Sequence changes in a nanobody modelled against a bacterial phosphoribosyltransferase domain-containing protein

The target is a bacterial phosphoribosyltransferase domain-containing protein, modelled with this sequence: MSGPVGVLLDLLFPPKCVFCGRLLTSGERDFCARCQRELPWLAGPEAEQTGEFFTLCASPLAYRDQVRDSIRRYKFKGRQGYHKAYGRLVAQCVHDHLDGRWDLITWVPLSDQRRRERGYDQAFLLASAAALELGEVAVETLRKGRNTEAQSGLDGDAARRANVLGAYTAVDAELVEGKRVLLIDDVITTGATISECARILRTVGAREVVCATLARARG

The binder is a nanobody (VHH), and its starting sequence is: QLQLQESGPGLVKPSETLSLTCTVSGGSVNPNLSNWGWIRQPPGKGLEWIGHIGLGGITIYNPSLENRVTISVDTSKNQFSLKLSSVTAADTAVYYCARERLGAMSPDDFLVRGQGTLVTVSS

Predicted complex (target, then binder):
Amino acid sequence: MSGPVGVLLDLLFPPKCVFCGRLLTSGERDFCARCQRELPWLAGPEAEQTGEFFTLCASPLAYRDQVRDSIRRYKFKGRQGYHKAYGRLVAQCVHDHLDGRWDLITWVPLSDQRRRERGYDQAFLLASAAALELGEVAVETLRKGRNTEAQSGLDGDAARRANVLGAYTAVDAELVEGKRVLLIDDVITTGATISECARILRTVGAREVVCATLARARG
Amino acid sequence: QLQLQESGPGLVKPSETLSLTCTVSGGSVNPNLSNWGWIRQPPGKGLEWIGHIGLGGITIYNPSLENRVTISVDTSKNQFSLKLSSVTAADTAVYYCARERLGAMSPDDFLVRGQGTLVTVSS
Repeated sequence: MSGPVGVLLDLLFPPKCVFCGRLLTSGERDFCARCQRELPWLAGPEAEQTGEFFTLCASPLAYRDQVRDSIRRYKFKGRQGYHKAYGRLVAQCVHDHLDGRWDLITWVPLSDQRRRERGYDQAFLLASAAALELGEVAVETLRKGRNTEAQSGLDGDAARRANVLGAYTAVDAELVEGKRVLLIDDVITTGATISECARILRTVGAREVVCATLARARG
Repeated sequence: QLQLQESGPGLVKPSETLSLTCTVSGGSVNPNLSNWGWIRQPPGKGLEWIGHIGLGGITIYNPSLENRVTISVDTSKNQFSLKLSSVTAADTAVYYCARERLGAMSPDDFLVRGQGTLVTVSS
């Protein structure tokens, strides 16, 4: 933080490593030198994953240890300010793996209910921060529908699975047509959510979907 | 197509400062999007990672060299540089600049590397 207000806030609330929580020294921003050495970085091809409806997903970190703990704080403990640090990492990952392969940046949305409960959309904040570093603006192209609000009774697992599988709809589909879309989320696991979002984007005319996440949870 | 070219004096006297520049073409040196590093290979030895400058201008140096190394970026010239102070004959090596993978801390962990330039430390 800089400026008079920023200096005062740093004295009262000194910056901490977004991954381990250690106080940052004057040469550090976002995360500390120990985390630089010890984070579970994914190198080269291991940072890349293929899937249905998207060509490539790139992720700089494995979802374990301090990365998992940090993302849990980000999602569930009100650490929304981590989005700037995460956005810089995702932006560099995009620059390293996906340069020249996208035209438009979007994100995997939270449902309206979850957004109201949490007070923010973590993928939107991440995508916005990454887009800023890439010199772009993140554009809303998807919403998570209410298909998952099916009745709470135990009446139909197949119906509930079908509703979950169709949980996303396109927004402003004309912005997507003919575009190579960069789809951002915080964590990829099996890729099922990203594949469903990519399917919707392809259905409304995206020429290609590539993806970036902060972390990959596999194996 | 990103290309990196080292430049600087090929001969440096003991106790002086070795200074090299890497000129980046076909892309931006912007440290907010890339890690830019220096690697060296002394005669008859393996590659040694020197350090890098990356996100937010943050530098990370090999602990064996950290008290003598400065890496910096000049975005106006699209260049980054290495200064290694108080050199001895042990600092004679081929020096390479590189664009590094995110999280890189080893000499093999690069996306693009320059051709290298020999620097000899000698009276």

Every structure and outcome described here comes from computational prediction, and none has been measured in an experiment.

The first mutant makes three changes to the starting design, which serves as the template: L55I in CDR2, and L102I and G103D in CDR3 (numbering is sequential along each chain). In the template, L55 lies against target R88, L102 sits among target W41, P60, L89 and Q92, and G103 grazes target Q36 and W41. The combination is computed to be unfavorable, and the template is kept. The mutant cannot be placed reliably on the target, so its contacts are unknown. Isoleucine branches closer to the backbone than leucine and may fit less well, or aspartate may crowd the glycine site, but these effects cannot be separated.

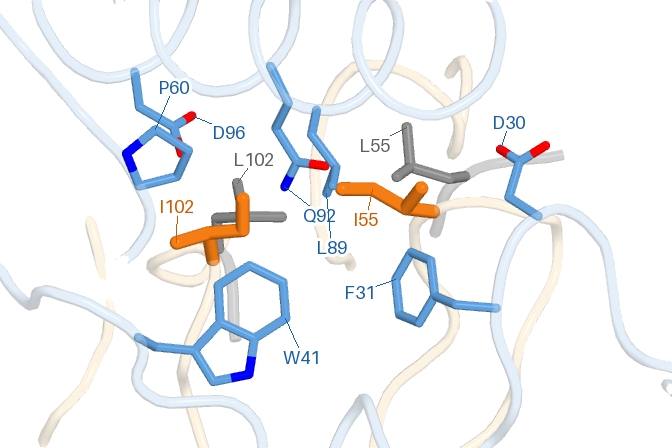
The L102I and L55I changes, with old side chains in gray, new ones in orange, and target residues, including F31, W41, P60, L89 and Q92, in blue. Only one of the repeated predictions is pictured each time, with dashes for its possible hydrogen bonds; the text follows the consensus of the predictions, so the two can differ.

G56Y puts an aromatic ring on a CDR2 glycine that makes only glancing contact with target R29. Predicted affinity falls. No dependable binding geometry emerges, though one possibility is that the loop needs the small size or backbone freedom of glycine here.

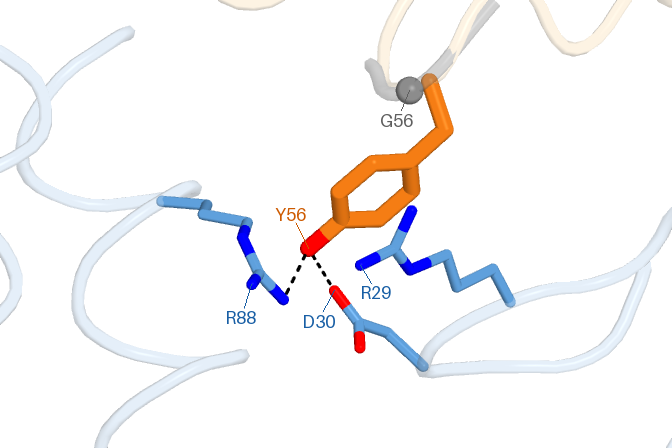
G56Y is shown with target R29, D30 and R88.

In CDR3, G103R places a long, positively charged side chain where glycine just reaches target Q36 and W41. This mutant is a poorer predicted binder than the template. Its position on the target is uncertain, but a side chain at this point could disturb the seating of the neighboring binder residue L102.

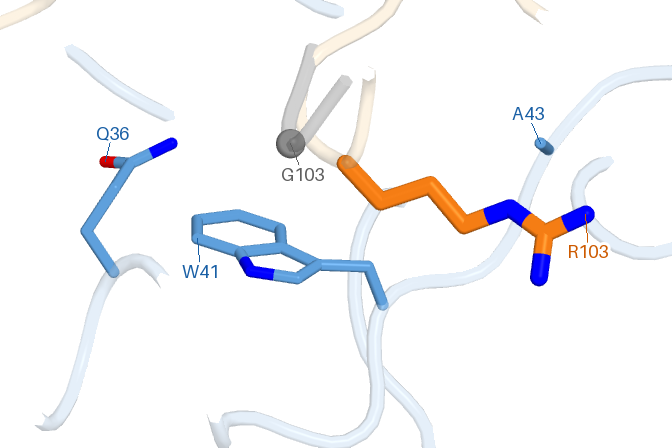
G103R is shown with target Q36, W41 and A43.

The next change, L33T, shortens a CDR1 leucine that rests against H95 in a target helix and gives it a hydroxyl group. It is computed to be unfavorable. The modelled complex is too uncertain to assign new contacts, although threonine plausibly offers the histidine ring too little nonpolar surface.

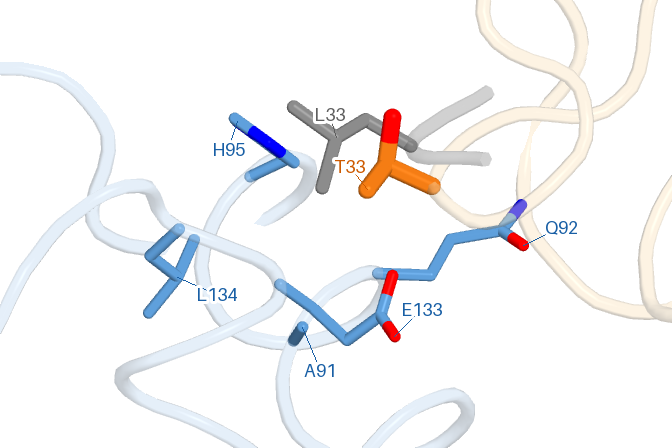
L33T appears beside target A91, Q92, H95, E133 and L134.

G56R returns to the CDR2 glycine at the edge of target R29, this time with arginine. Predicted affinity falls relative to the template, and the mutant has no well-defined placement. Repulsion from R29 could contribute, but uncharged tyrosine is also unfavorable, so the loss of glycine is the simpler explanation.

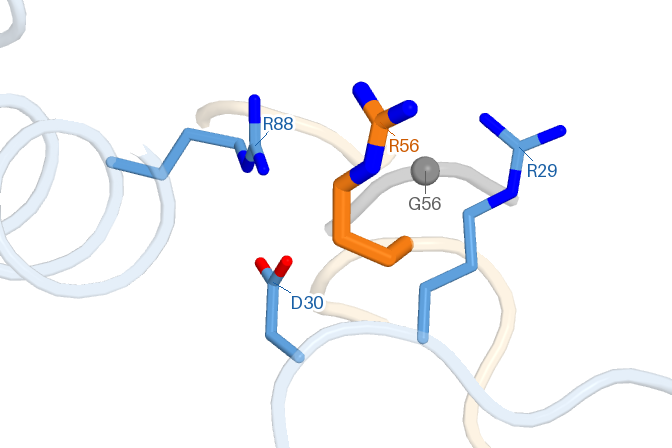
G56R appears beside target R29, D30 and R88.

With L33N, the leucine lying against target H95 becomes a polar amide of similar size. The result is a poorer predicted binder, for which no trustworthy contacts are available. Taken with L33T, it suggests that this position depends on a hydrophobic side chain.

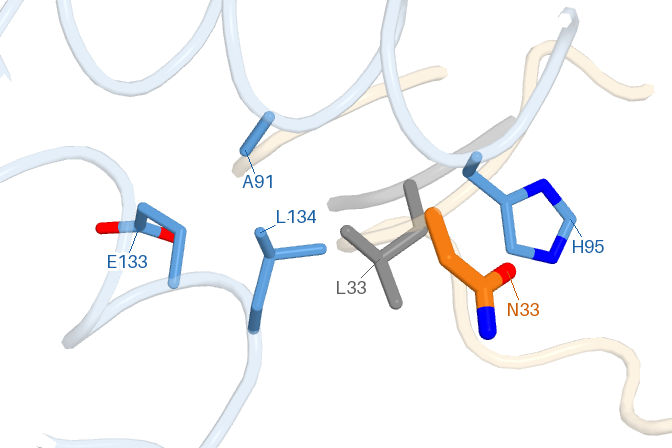
L33N is drawn with target A91, H95, E133 and L134.

Another mutant combines G56D, G103I and L111I. In the template, G56 lightly touches target R29, G103 lightly touches target Q36 and W41, and L111 in CDR3 leans on target D96. Together the changes are computed to be unfavorable, and the binding arrangement is left unresolved. Removing both glycines may be enough to explain this, so little can be concluded about L111I.

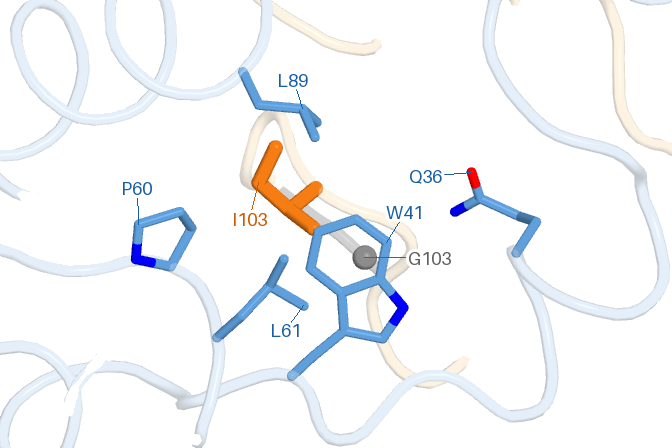
G103I, with the mutant laid onto the template's pose, is drawn with target Q36, W41, P60, L61 and L89.

G56L introduces an aliphatic side chain at the glycine that brushes target R29. Predicted affinity falls, again without a reliable complex to inspect. Aromatic, charged and aliphatic replacements have now each been unfavorable alone, which points to a need for space, or for a backbone conformation that glycine adopts most easily.

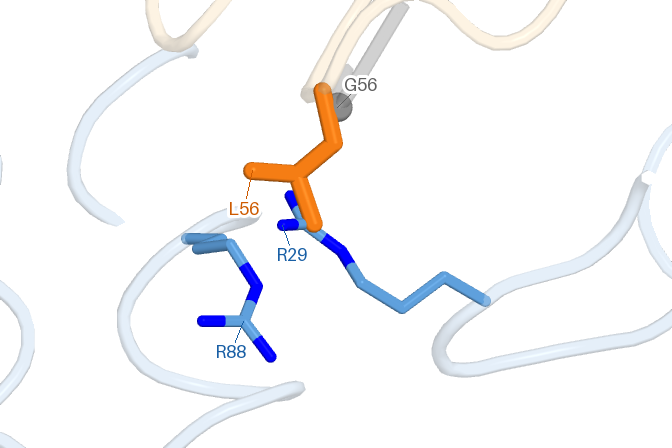
G56L, with the mutant laid onto the template's pose, is shown near target R29 and R88.

L111A trims the CDR3 leucine that lies against target D96 to a methyl group. The mutant is a poorer predicted binder, so the starting design remains the template. Its contacts cannot be established, but leucine may help by covering D96, which also forms a salt bridge with binder R99.

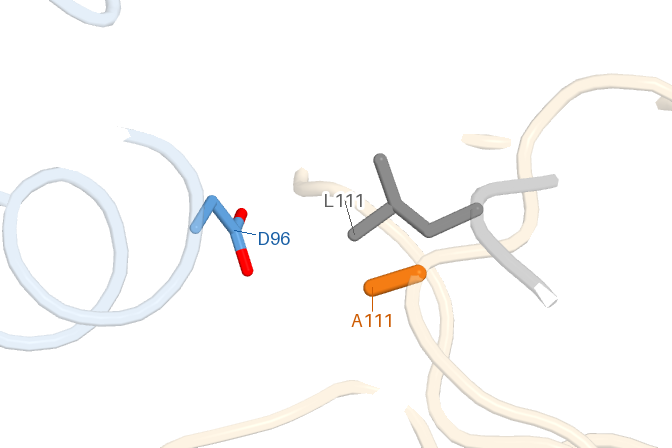
L111A is shown with target D96.

G103M places a flexible, nonpolar side chain at the glycine bordering target Q36 and W41. The change is computed to be unfavorable and yields no convincing placement. Since methionine and arginine both fare poorly alone, as do the combinations containing aspartate or isoleucine, the difficulty probably lies in adding a sizeable side chain, whatever its charge.

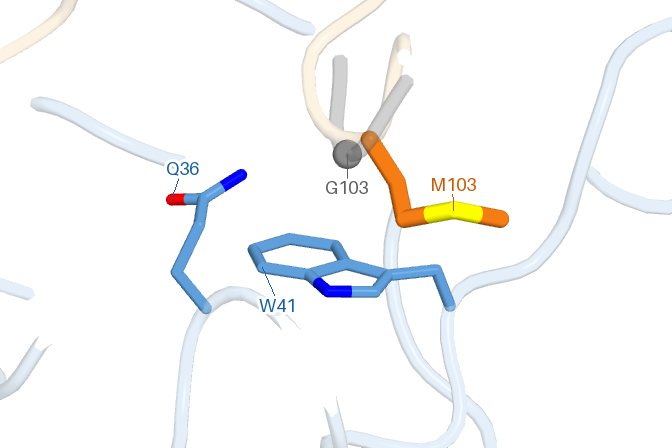
G103M is drawn with target Q36 and W41.

E100F exchanges a CDR3 glutamate that has no consistent target contact for phenylalanine. Predicted affinity rises sharply, and this mutant becomes the template. F100 itself only skims target Q92. Elsewhere, binder L33 gains contact with target L134 and binder I60 with target Q36, while binder I58 loses target E28. The ring's slight contact hardly explains so large an effect. It may instead stabilize a useful CDR3 conformation, or the benefit may come from removing a negative charge from a loop that binds around target D96.

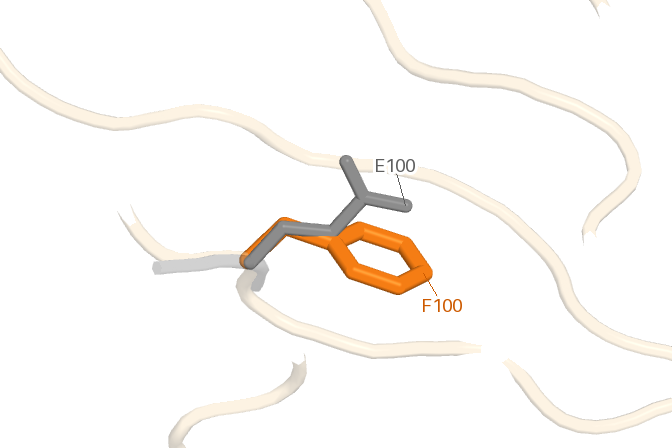
E100F is shown with no target residue close enough to be drawn.

On this template, S34Y replaces a CDR1 serine that hydrogen bonds to target H95. The change is computed to be unfavorable and is not kept. Y34 lies against H95 without the hydrogen bond. Binder N32 gains a hydrogen bond to target R29 and binder L55 meets target F31, but binder L33 loses target A91 and L134, and binder N35 loses its hydrogen bond to target Q92. The bulky ring seems to displace its CDR1 neighbors from the target helices, at a cost that the new contacts do not repay.

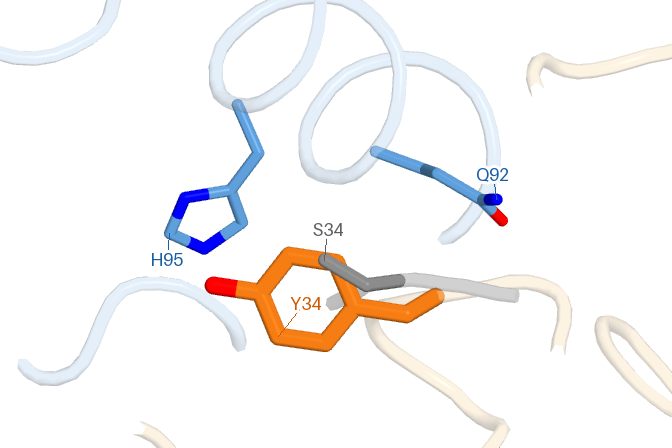
S34Y appears with target Q92 and H95.

P31I, also made on the E100F template, replaces a CDR1 proline that has no persistent contact with the target. The mutant is a better predicted binder and is carried forward as the template. I31 likewise makes no lasting contact, and binder L55 loses its contact with target R88, so the contacts do not explain the gain. Releasing the backbone constraint of proline may let CDR1 settle more comfortably.

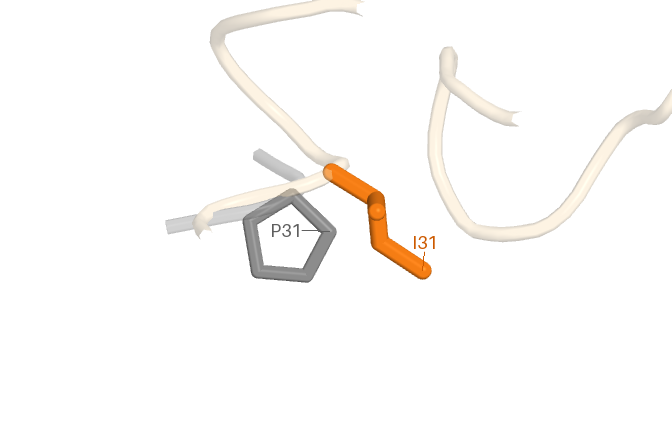
P31I is shown without target residues, as none lies near enough to be drawn.

N32S, R101Y and D108G are then introduced together. In the template, N32 in CDR1 grazes target R29 and E133, while in CDR3, R101 rests on target A43 and D108 has no stable partner on the target. Predicted affinity rises by a large margin, and all three changes are kept. Y101 lies against target G44, D96 and H97, S32 lightly touches target Q92, and G108 remains without a partner. Binder R99 also recovers the hydrogen bond to the backbone of target H95 that it makes in the starting design. A tyrosine ring spanning a target loop and helix is a plausible source of the gain, but no mutant isolates it, and the other two changes may contribute through loop shape or charge.

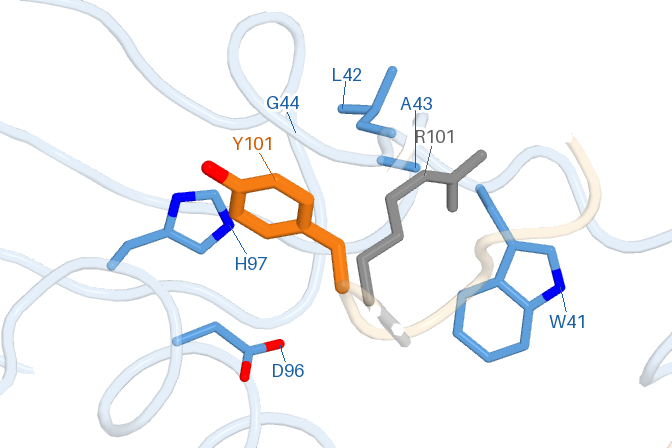
R101Y is drawn with target W41, L42, A43, G44, D96 and H97.

This mutant is the best design overall and a far better predicted binder than the start. It carries P31I, N32S, E100F, R101Y and D108G, and its interface is modelled with confidence.

Its sequence is: QLQLQESGPGLVKPSETLSLTCTVSGGSVNISLSNWGWIRQPPGKGLEWIGHIGLGGITIYNPSLENRVTISVDTSKNQFSLKLSSVTAADTAVYYCARFYLGAMSPGDFLVRGQGTLVTVSS

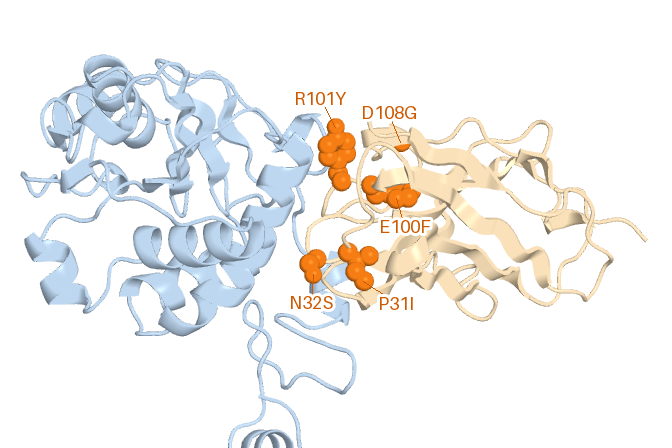
The whole final complex, with the target in pale blue, the binder in pale orange, and the side chains that differ from the start as orange spheres.

The predictions favor a binder whose CDR1 and CDR3 engage the target helix bearing Q92, H95 and D96. In CDR1, a hydrophobic L33 lies against target A91, H95, E133 and L134, and the amide of N35 hydrogen bonds to target Q92. In CDR3, the positive charge of R99 pairs with target D96, which also meets the ring of Y101, the side chain of L111 and the backbone of L102. The L102 side chain occupies the largely nonpolar patch formed by target W41, P60, L89 and Q92. A second region centers on target R37, which contacts binder I60 and M105, hydrogen bonds to the backbone of binder Y61, and forms a salt bridge with the binder's framework residue E66. Binder L55 adds contact with target F31 and a backbone hydrogen bond to target R29. Many of these roles rest on the modelled structure alone, without a single change to test them.

The predictions also favor phenylalanine over glutamate at binder position 100 and isoleucine over proline at 31, although neither makes much contact, along with S32, Y101 and G108 as a set. They favor keeping glycine at binder positions 56 and 103, and avoiding small polar residues at 33, a bulky ring at 34 and truncation of the leucine at 111.